Client: The target is the ribosome-associated translation inhibitor RaiA from Spirochaetota: MKVEIKGIHLDVSERMKNYIEKKITRIDFAKDLIIDLLFRLVKEGSGFKCEATLKFRWGNTSHIEVDCFDIFQGIDKLFDKMEVKINREKGKIQEHKRSVSEAS

The starting minibinder is: MSKRERKIRILEEFVGYVGSGKLETVEDIEAAIAELEAKAEEADEDEAKIYRGNARMVRRFLEAVKDDIDGDKFEKAHRKLVAEAARVYRASLQ

The two are predicted to dock like this:
């Protein structure tokens, strides 16, 4: 899994990088399913938009975003949504495989 | 610009500043407090109260983290600072 972190109108601090790297362990259960993970931390007005783009091994791409005033809280919320999204996509693939096997 | 609009602008800028994670070290936090206090000295009475309030918020954050700036409590304290700053900003929009 390749991980990239970009700031838009925001300099990504060492604390932000370290915090994201610490939180990545929350999705270790899916590290073999994800090819690329791109974080975009965007300064917008008085707040921030935290974005993640996940590219799965089976070709799907998922995009997740949250708005926040606190960049660290935004990162937390982003990972909460990522876990939900990954589990949903994983469940779809398992159901498809089971359906194909049973039909044959 | 009206006094109300000035107040809103000052609070908005403060929220964006503290929420950005630029307060990384004890030195960063101390410099932010000094800048806010200096602005309070240059400002009229109404704006000075706002800058001093902002300085008090950052000072509470400093006291929560100064003994272990790289410790586990940093993000919790940071969230408290930003939540208070955001609450005051949102109240100013009413």
């Amino acid at each position: 899994m390749k991980v990239e972190i970009k700031g838009i109108h925001l300099d990504v601090s060492e604390r932000m990088k370290n915090y994201i790297e610490k939180k990545i362990t929350r999705i270790d259960f899916a590290k073999d399913l994800i090819i690329d993970l791109l974080f975009r931390l965007v300064k917008e007005g008085s707040g921030f938009k935290c974005e993640a783009t996940l590219k799965f091994r089976w070709g799907n791409t998922s995009h997740i975003e949250v708005d926040c005033f606190d960049i660290f809280q935004g990162i937390d919320k982003l990972f909460d949504k990522m876990e939900v999204k990954i589990n949903r996509e994983k469940g779809k693939i398992q159901e498809h495989k089971r359906s194909v096997s049973e039909a044959s | 610009m009206s006094k109300r609009e000035r107040k809103i602008r000052i609070l908005e800028e403060f929220v964006g500043y503290v929420g950005s994670g630029k307060l990384e070290t004890v030195e960063d936090i101390e410099a932010a407090i000094a800048e806010l206090e200096a602005k309070a000295e240059e400002a009229d009475e109404d704006e000075a109260k706002i800058y001093r309030g902002n300085a008090r918020m950052v000072r509470r954050f400093l006291e929560a983290v100064k003994d272990d700036i790289d410790g586990d409590k940093f993000e919790k304290a940071h969230r408290k600072l930003v939540a208070e700053a955001a609450r005051v900003y949102r109240a100013s929009l009413q």

Where do they meet?

Consultant: Binder helices 1 and 4 and nearby loops cover the target's helical Arg15, Tyr19, Ile71, Phe72 and Gln73, strand residue Phe48, and loop residues Ser13, Ser46, Phe69 and Asp70. All structures and outcomes here are model predictions, and experiments could disagree.

Client: What does His78Leu do in binder helix 4?

Consultant: The calculation strongly disfavors it. His78 hydrogen-bonds to target Asp70 and rests against target Phe72; with leucine, no reliable complex emerges. Leucine's side chain cannot hydrogen-bond, which probably explains the loss.

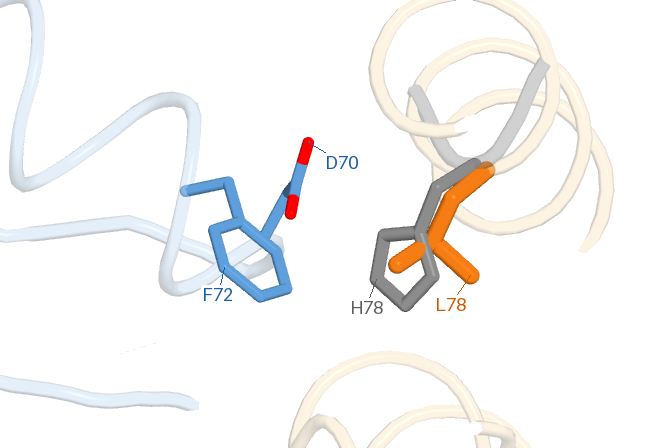
His78Leu beside target Asp70 and Phe72, with the old side chain gray, the new one orange and target residues blue. The close-ups each come from a single predicted structure, whose polar contacts are dashed; the text goes by what most predictions agree on, which may be fewer bonds.

Client: And Asn54Gln, in helix 3?

Consultant: It ranks about level, so the starting design remains the incumbent. Neither amide makes lasting contact with the target, although binder Tyr89 picks up target Ser46.

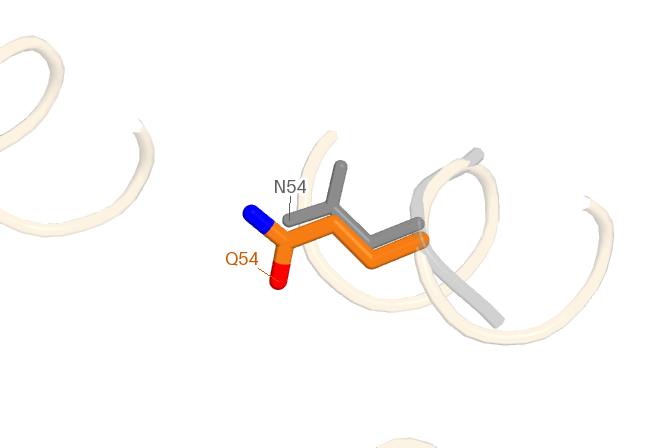
Asn54Gln, with no target residue close enough to draw.

Client: How about Arg90Leu, in helix 4?

Consultant: It is predicted to strengthen binding and becomes the incumbent. Arginine only grazes target Phe69, whereas leucine packs against it, plausibly because a nonpolar side chain better suits the aromatic ring. Binder Tyr89 again reaches target Ser46.

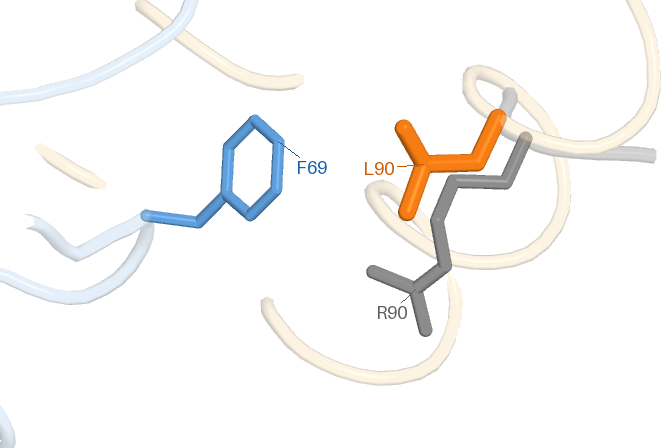
Arg90Leu beside target Phe69.

Client: What of Gly16His, Glu24Asn, Ile69Gln and Arg79Tyr together?

Consultant: That design ranks far lower and is dropped. In the incumbent, Gly16 lies near target Lys43, Ser46 and Phe48, loop residues Glu24 and Ile69 make backbone hydrogen bonds to target Arg15, and Arg79 touches target Gln73 and pairs with target Asp76. The variant has no dependable pose, and no single mutation can be blamed.

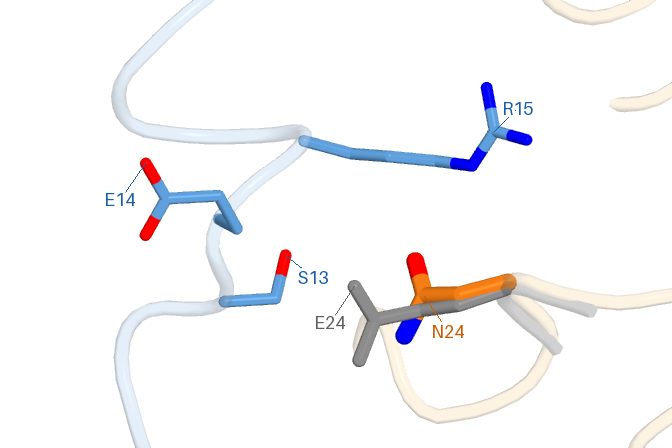
Glu24Asn overlaid on the incumbent's pose, near target Ser13, Glu14 and Arg15.

Client: Suppose we combine Glu24Lys and His78Tyr?

Consultant: The pair is far inferior by the score, and its docking is uncertain. Lysine puts positive charge by target Arg15, while tyrosine may be too large to reproduce histidine's bond to target Asp70. Either could be responsible.

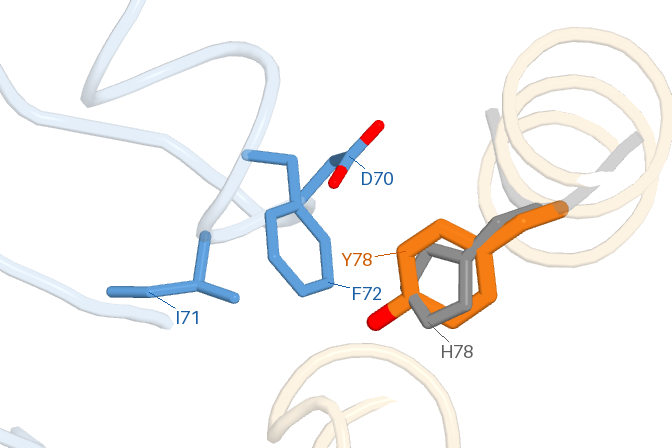
His78Tyr beside target Asp70, Ile71 and Phe72.

Client: And Glu24Arg, Phe74Leu, His78Met and Ala86Asn?

Consultant: They are predicted to weaken binding greatly, leaving no credible pose. Besides altering the partners of target Arg15 and Asp70, they remove the binder ring lying against target Arg15 and Phe72 and put a polar group by target Phe69. Their effects cannot be separated.

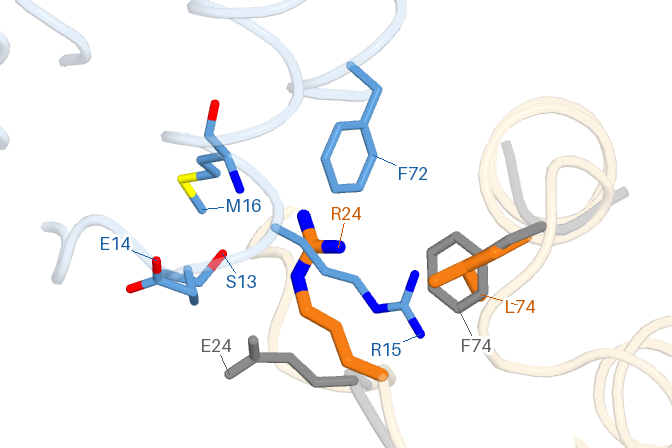
Glu24Arg and Phe74Leu overlaid on the incumbent's pose, near target Arg15, Met16 and Phe72.

Client: How do Glu12Gln and Tyr89Leu fare?

Consultant: They rank lower, so neither is kept. Both positions go from packing against target Ser46 to merely brushing it, and binder residues 89 and 90 lose target Phe69. Leucine may lack tyrosine's reach, though Glu12Gln could also contribute.

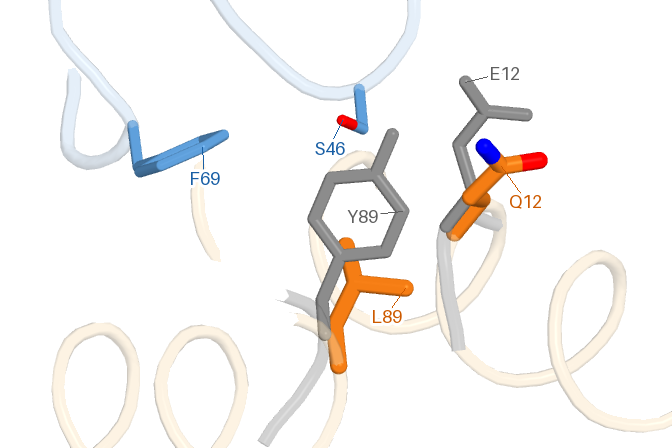
Tyr89Leu and Glu12Gln near target Ser46 and Phe69.

Client: What about Gly19Asn, in helix 1?

Consultant: It is heavily disfavored by the calculation. Gly19 forms a backbone-to-backbone hydrogen bond with target Ile71, and with asparagine the binder finds no convincing placement. Such a close approach probably leaves little room for a side chain.

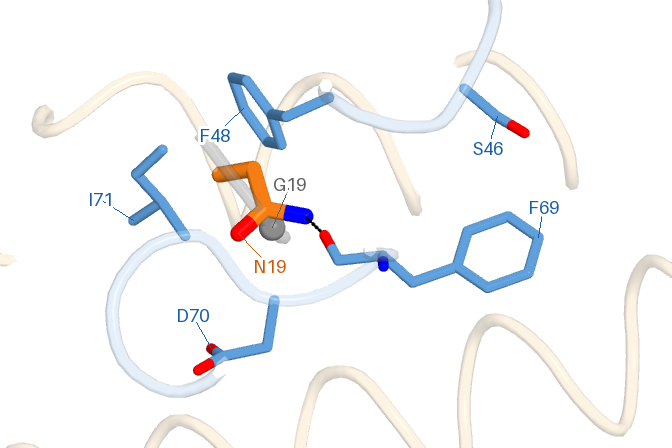
Gly19Asn among target Ser46, Phe48, Phe69, Asp70 and Ile71.

Client: What happens with Gly16Ala and Glu24Asp?

Consultant: This design is superior by the score and takes over as incumbent. Alanine packs against target Ser46, which glycine hardly reaches, and generally favors a helix. Aspartate keeps glutamate's backbone bond and packing with target Arg15. Binder Arg79 loses its salt bridge to target Asp76, so that pairing looks dispensable. Neither mutation can take sole credit.

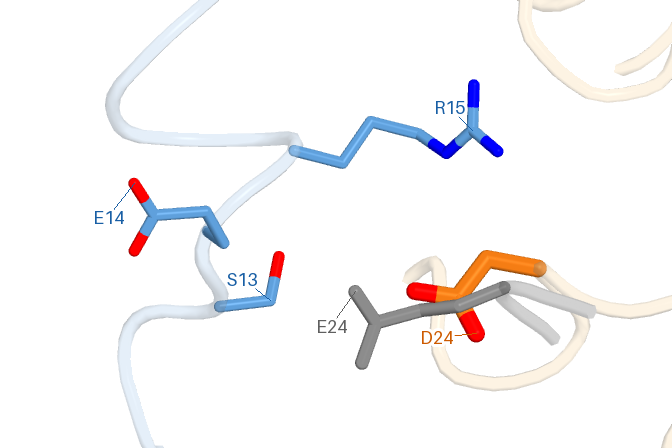
Glu24Asp near target Ser13, Glu14 and Arg15.

Client: And Ile69Gln with Ala86Met?

Consultant: They rank much lower. Methionine still touches target Phe69, but the backbone bond from binder residue 69 to target Arg15 disappears. Binder Asp70 also loses its salt bridge to that arginine, although binder Asp24 gains one. Binder Val15 and Glu75 lose target Phe69 and Phe72, respectively. Either mutation might be shifting the whole interface.

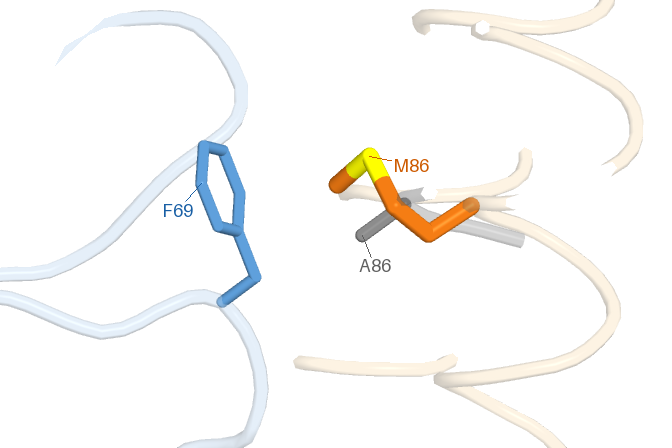
Ala86Met beside target Phe69.

Client: How about Val15Leu, Ala16Leu, Tyr17Asp and Asn54Gln?

Consultant: The calculation favors them, and all are carried into the new incumbent. Binder Leu15 keeps valine's contact with target Phe69, while Leu16 extends beyond target Ser46 to Lys43 and Gly47. Binder Tyr89 loses target Phe69, and positions 17 and 54 make no steady contact before or after. Leu16's broader packing is a plausible cause, but it is not isolated.

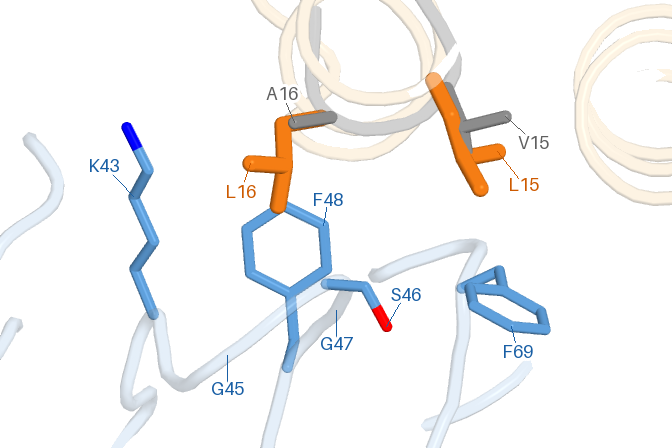
Ala16Leu and Val15Leu near target Lys43, Ser46, Gly47 and Phe69.

Client: What do Leu15Tyr, Leu16Asp, Gly21Phe and Asp24Met do?

Consultant: Predicted binding weakens sharply, with no trustworthy pose. Aspartate puts charge where leucine packs, phenylalanine may crowd target Ile71 and Phe72 near the binder's loop glycine, and methionine removes the acid beside target Arg15. Tyrosine also adds bulk by target Phe69. Any of these could matter.

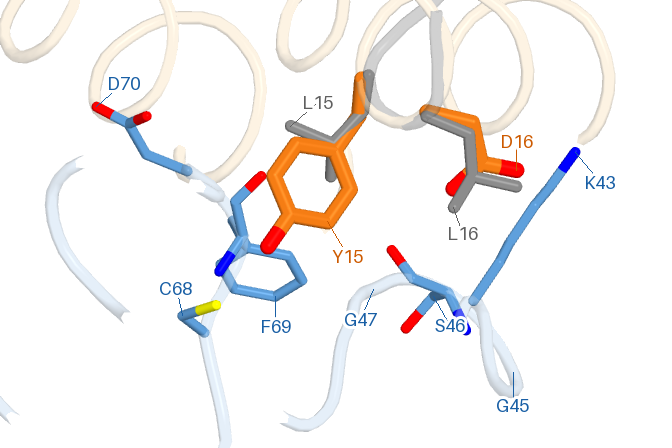
Leu16Asp and Leu15Tyr overlaid on the incumbent's pose, near target Lys43, Ser46, Gly47 and Phe69.

Client: And Leu15Ser, Leu16Ile, Ser20Pro and Phe74Met?

Consultant: By the score, that design is far inferior, and its placement is unresolved. Serine offers target Phe69 less nonpolar surface, while isoleucine and proline may distort helix 1 where it meets target Ser46 and Phe48. The binder's ring against target Arg15 and Phe72 goes too, so the cause stays open.

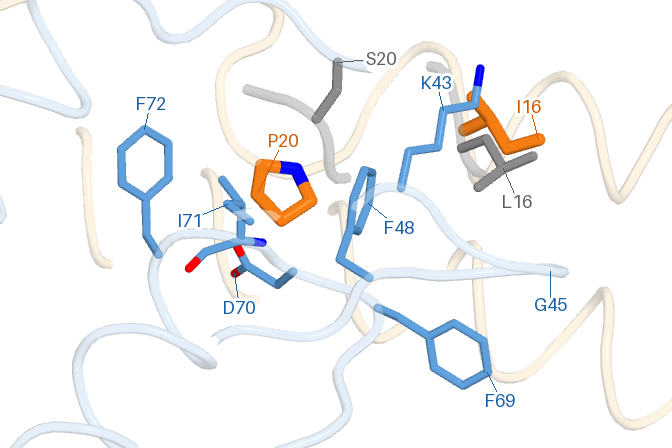
Leu16Ile and Ser20Pro overlaid on the incumbent's pose, near target Lys43, Phe48 and Ile71.

Client: What about Asp24Met, His78Leu, Val82Thr and Ala86Lys?

Consultant: They rank far below the incumbent, without a reliable complex. His78Leu is damaging alone and may suffice here. The others remove the acid near target Arg15 and replace nonpolar contacts to target Phe69 with polar or charged groups.

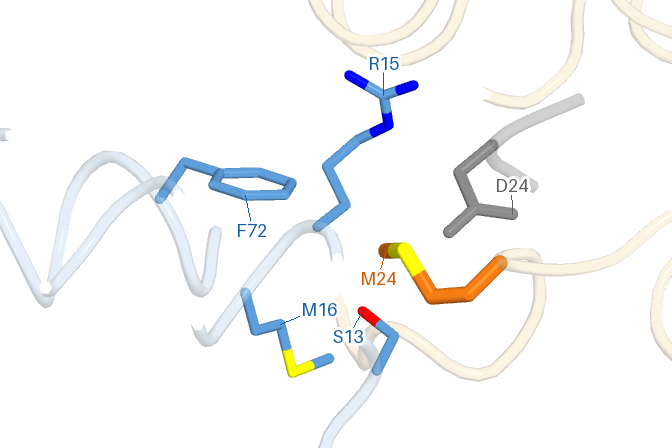
Asp24Met near target Ser13, Arg15, Met16 and Phe72.

Client: How do the binder loop mutations Ile69Val and Asp70Val fare?

Consultant: The calculation strongly disfavors them, and no pose is convincing. Both original residues hold target Arg15, Ile69 through a backbone bond and Asp70 through a salt bridge. Valine cannot form that bridge, making Asp70Val the likelier cause, though neither appears alone.

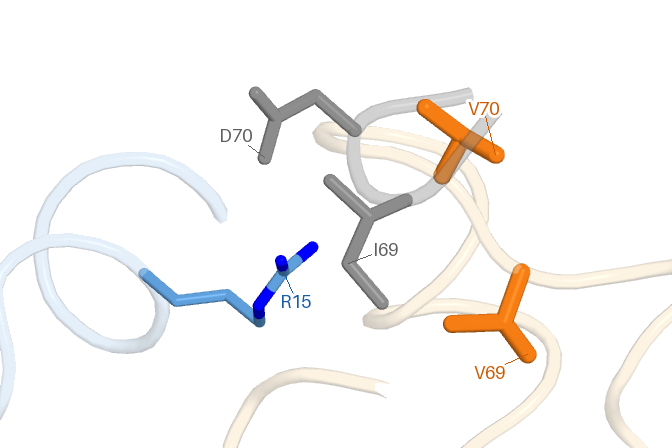
Ile69Val and Asp70Val overlaid on the incumbent's pose, beside target Arg15.

Client: And Ser20Gly with Asp24Glu?

Consultant: The ranking is essentially unchanged, so the incumbent stays. Glycine trades serine's packing on target Phe48 for glancing contacts with target Leu10, Met16, Phe48 and Ile71. Glutamate keeps the contacts with target Arg15 and adds a hydrogen bond to target Ser13. The effects may cancel, or both may be small.

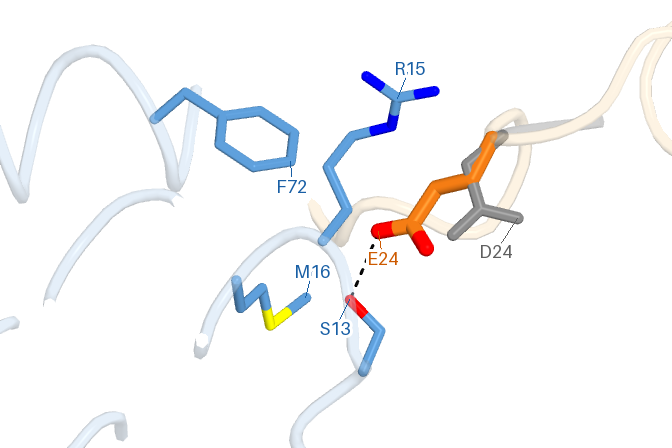
Asp24Glu near target Ser13, Arg15, Met16 and Phe72.

Client: Which design is best overall?

Consultant: The one carrying Val15Leu, Gly16Leu, Tyr17Asp, Glu24Asp, Asn54Gln and Arg90Leu. It ranks far above the start, with a confidently predicted interface. Its sequence is: MSKRERKIRILEEFLLDVGSGKLDTVEDIEAAIAELEAKAEEADEDEAKIYRGQARMVRRFLEAVKDDIDGDKFEKAHRKLVAEAARVYLASLQ

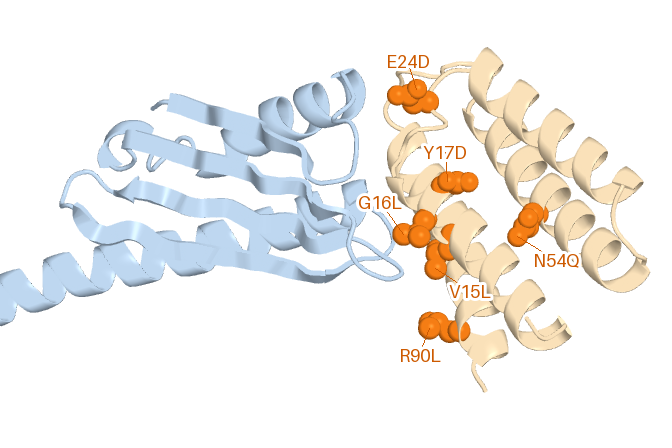
The final complex, with the target pale blue, the binder pale orange and side chains that differ from the start as orange spheres.

Client: So what does this target want from a binder?

Consultant: The predictions most directly favor binder His78 against target Asp70 and Phe72, Gly19 for the backbone approach to target Ile71, and Leu90 against target Phe69. Evidence from combined mutations supports nonpolar binder residues at 15, 82 and 86 around target Phe69, with Leu16 and Tyr89 by target Ser46. Around target Arg15, it favors binder Asp70, Ile69, Phe74 and either acid at 24.

The clearest things to avoid are losing the hydrogen bond at binder position 78 and adding bulk at 19. More tentatively, avoid positive charge beside target Arg15, polar substitutions facing target Phe69, and proline in helix 1.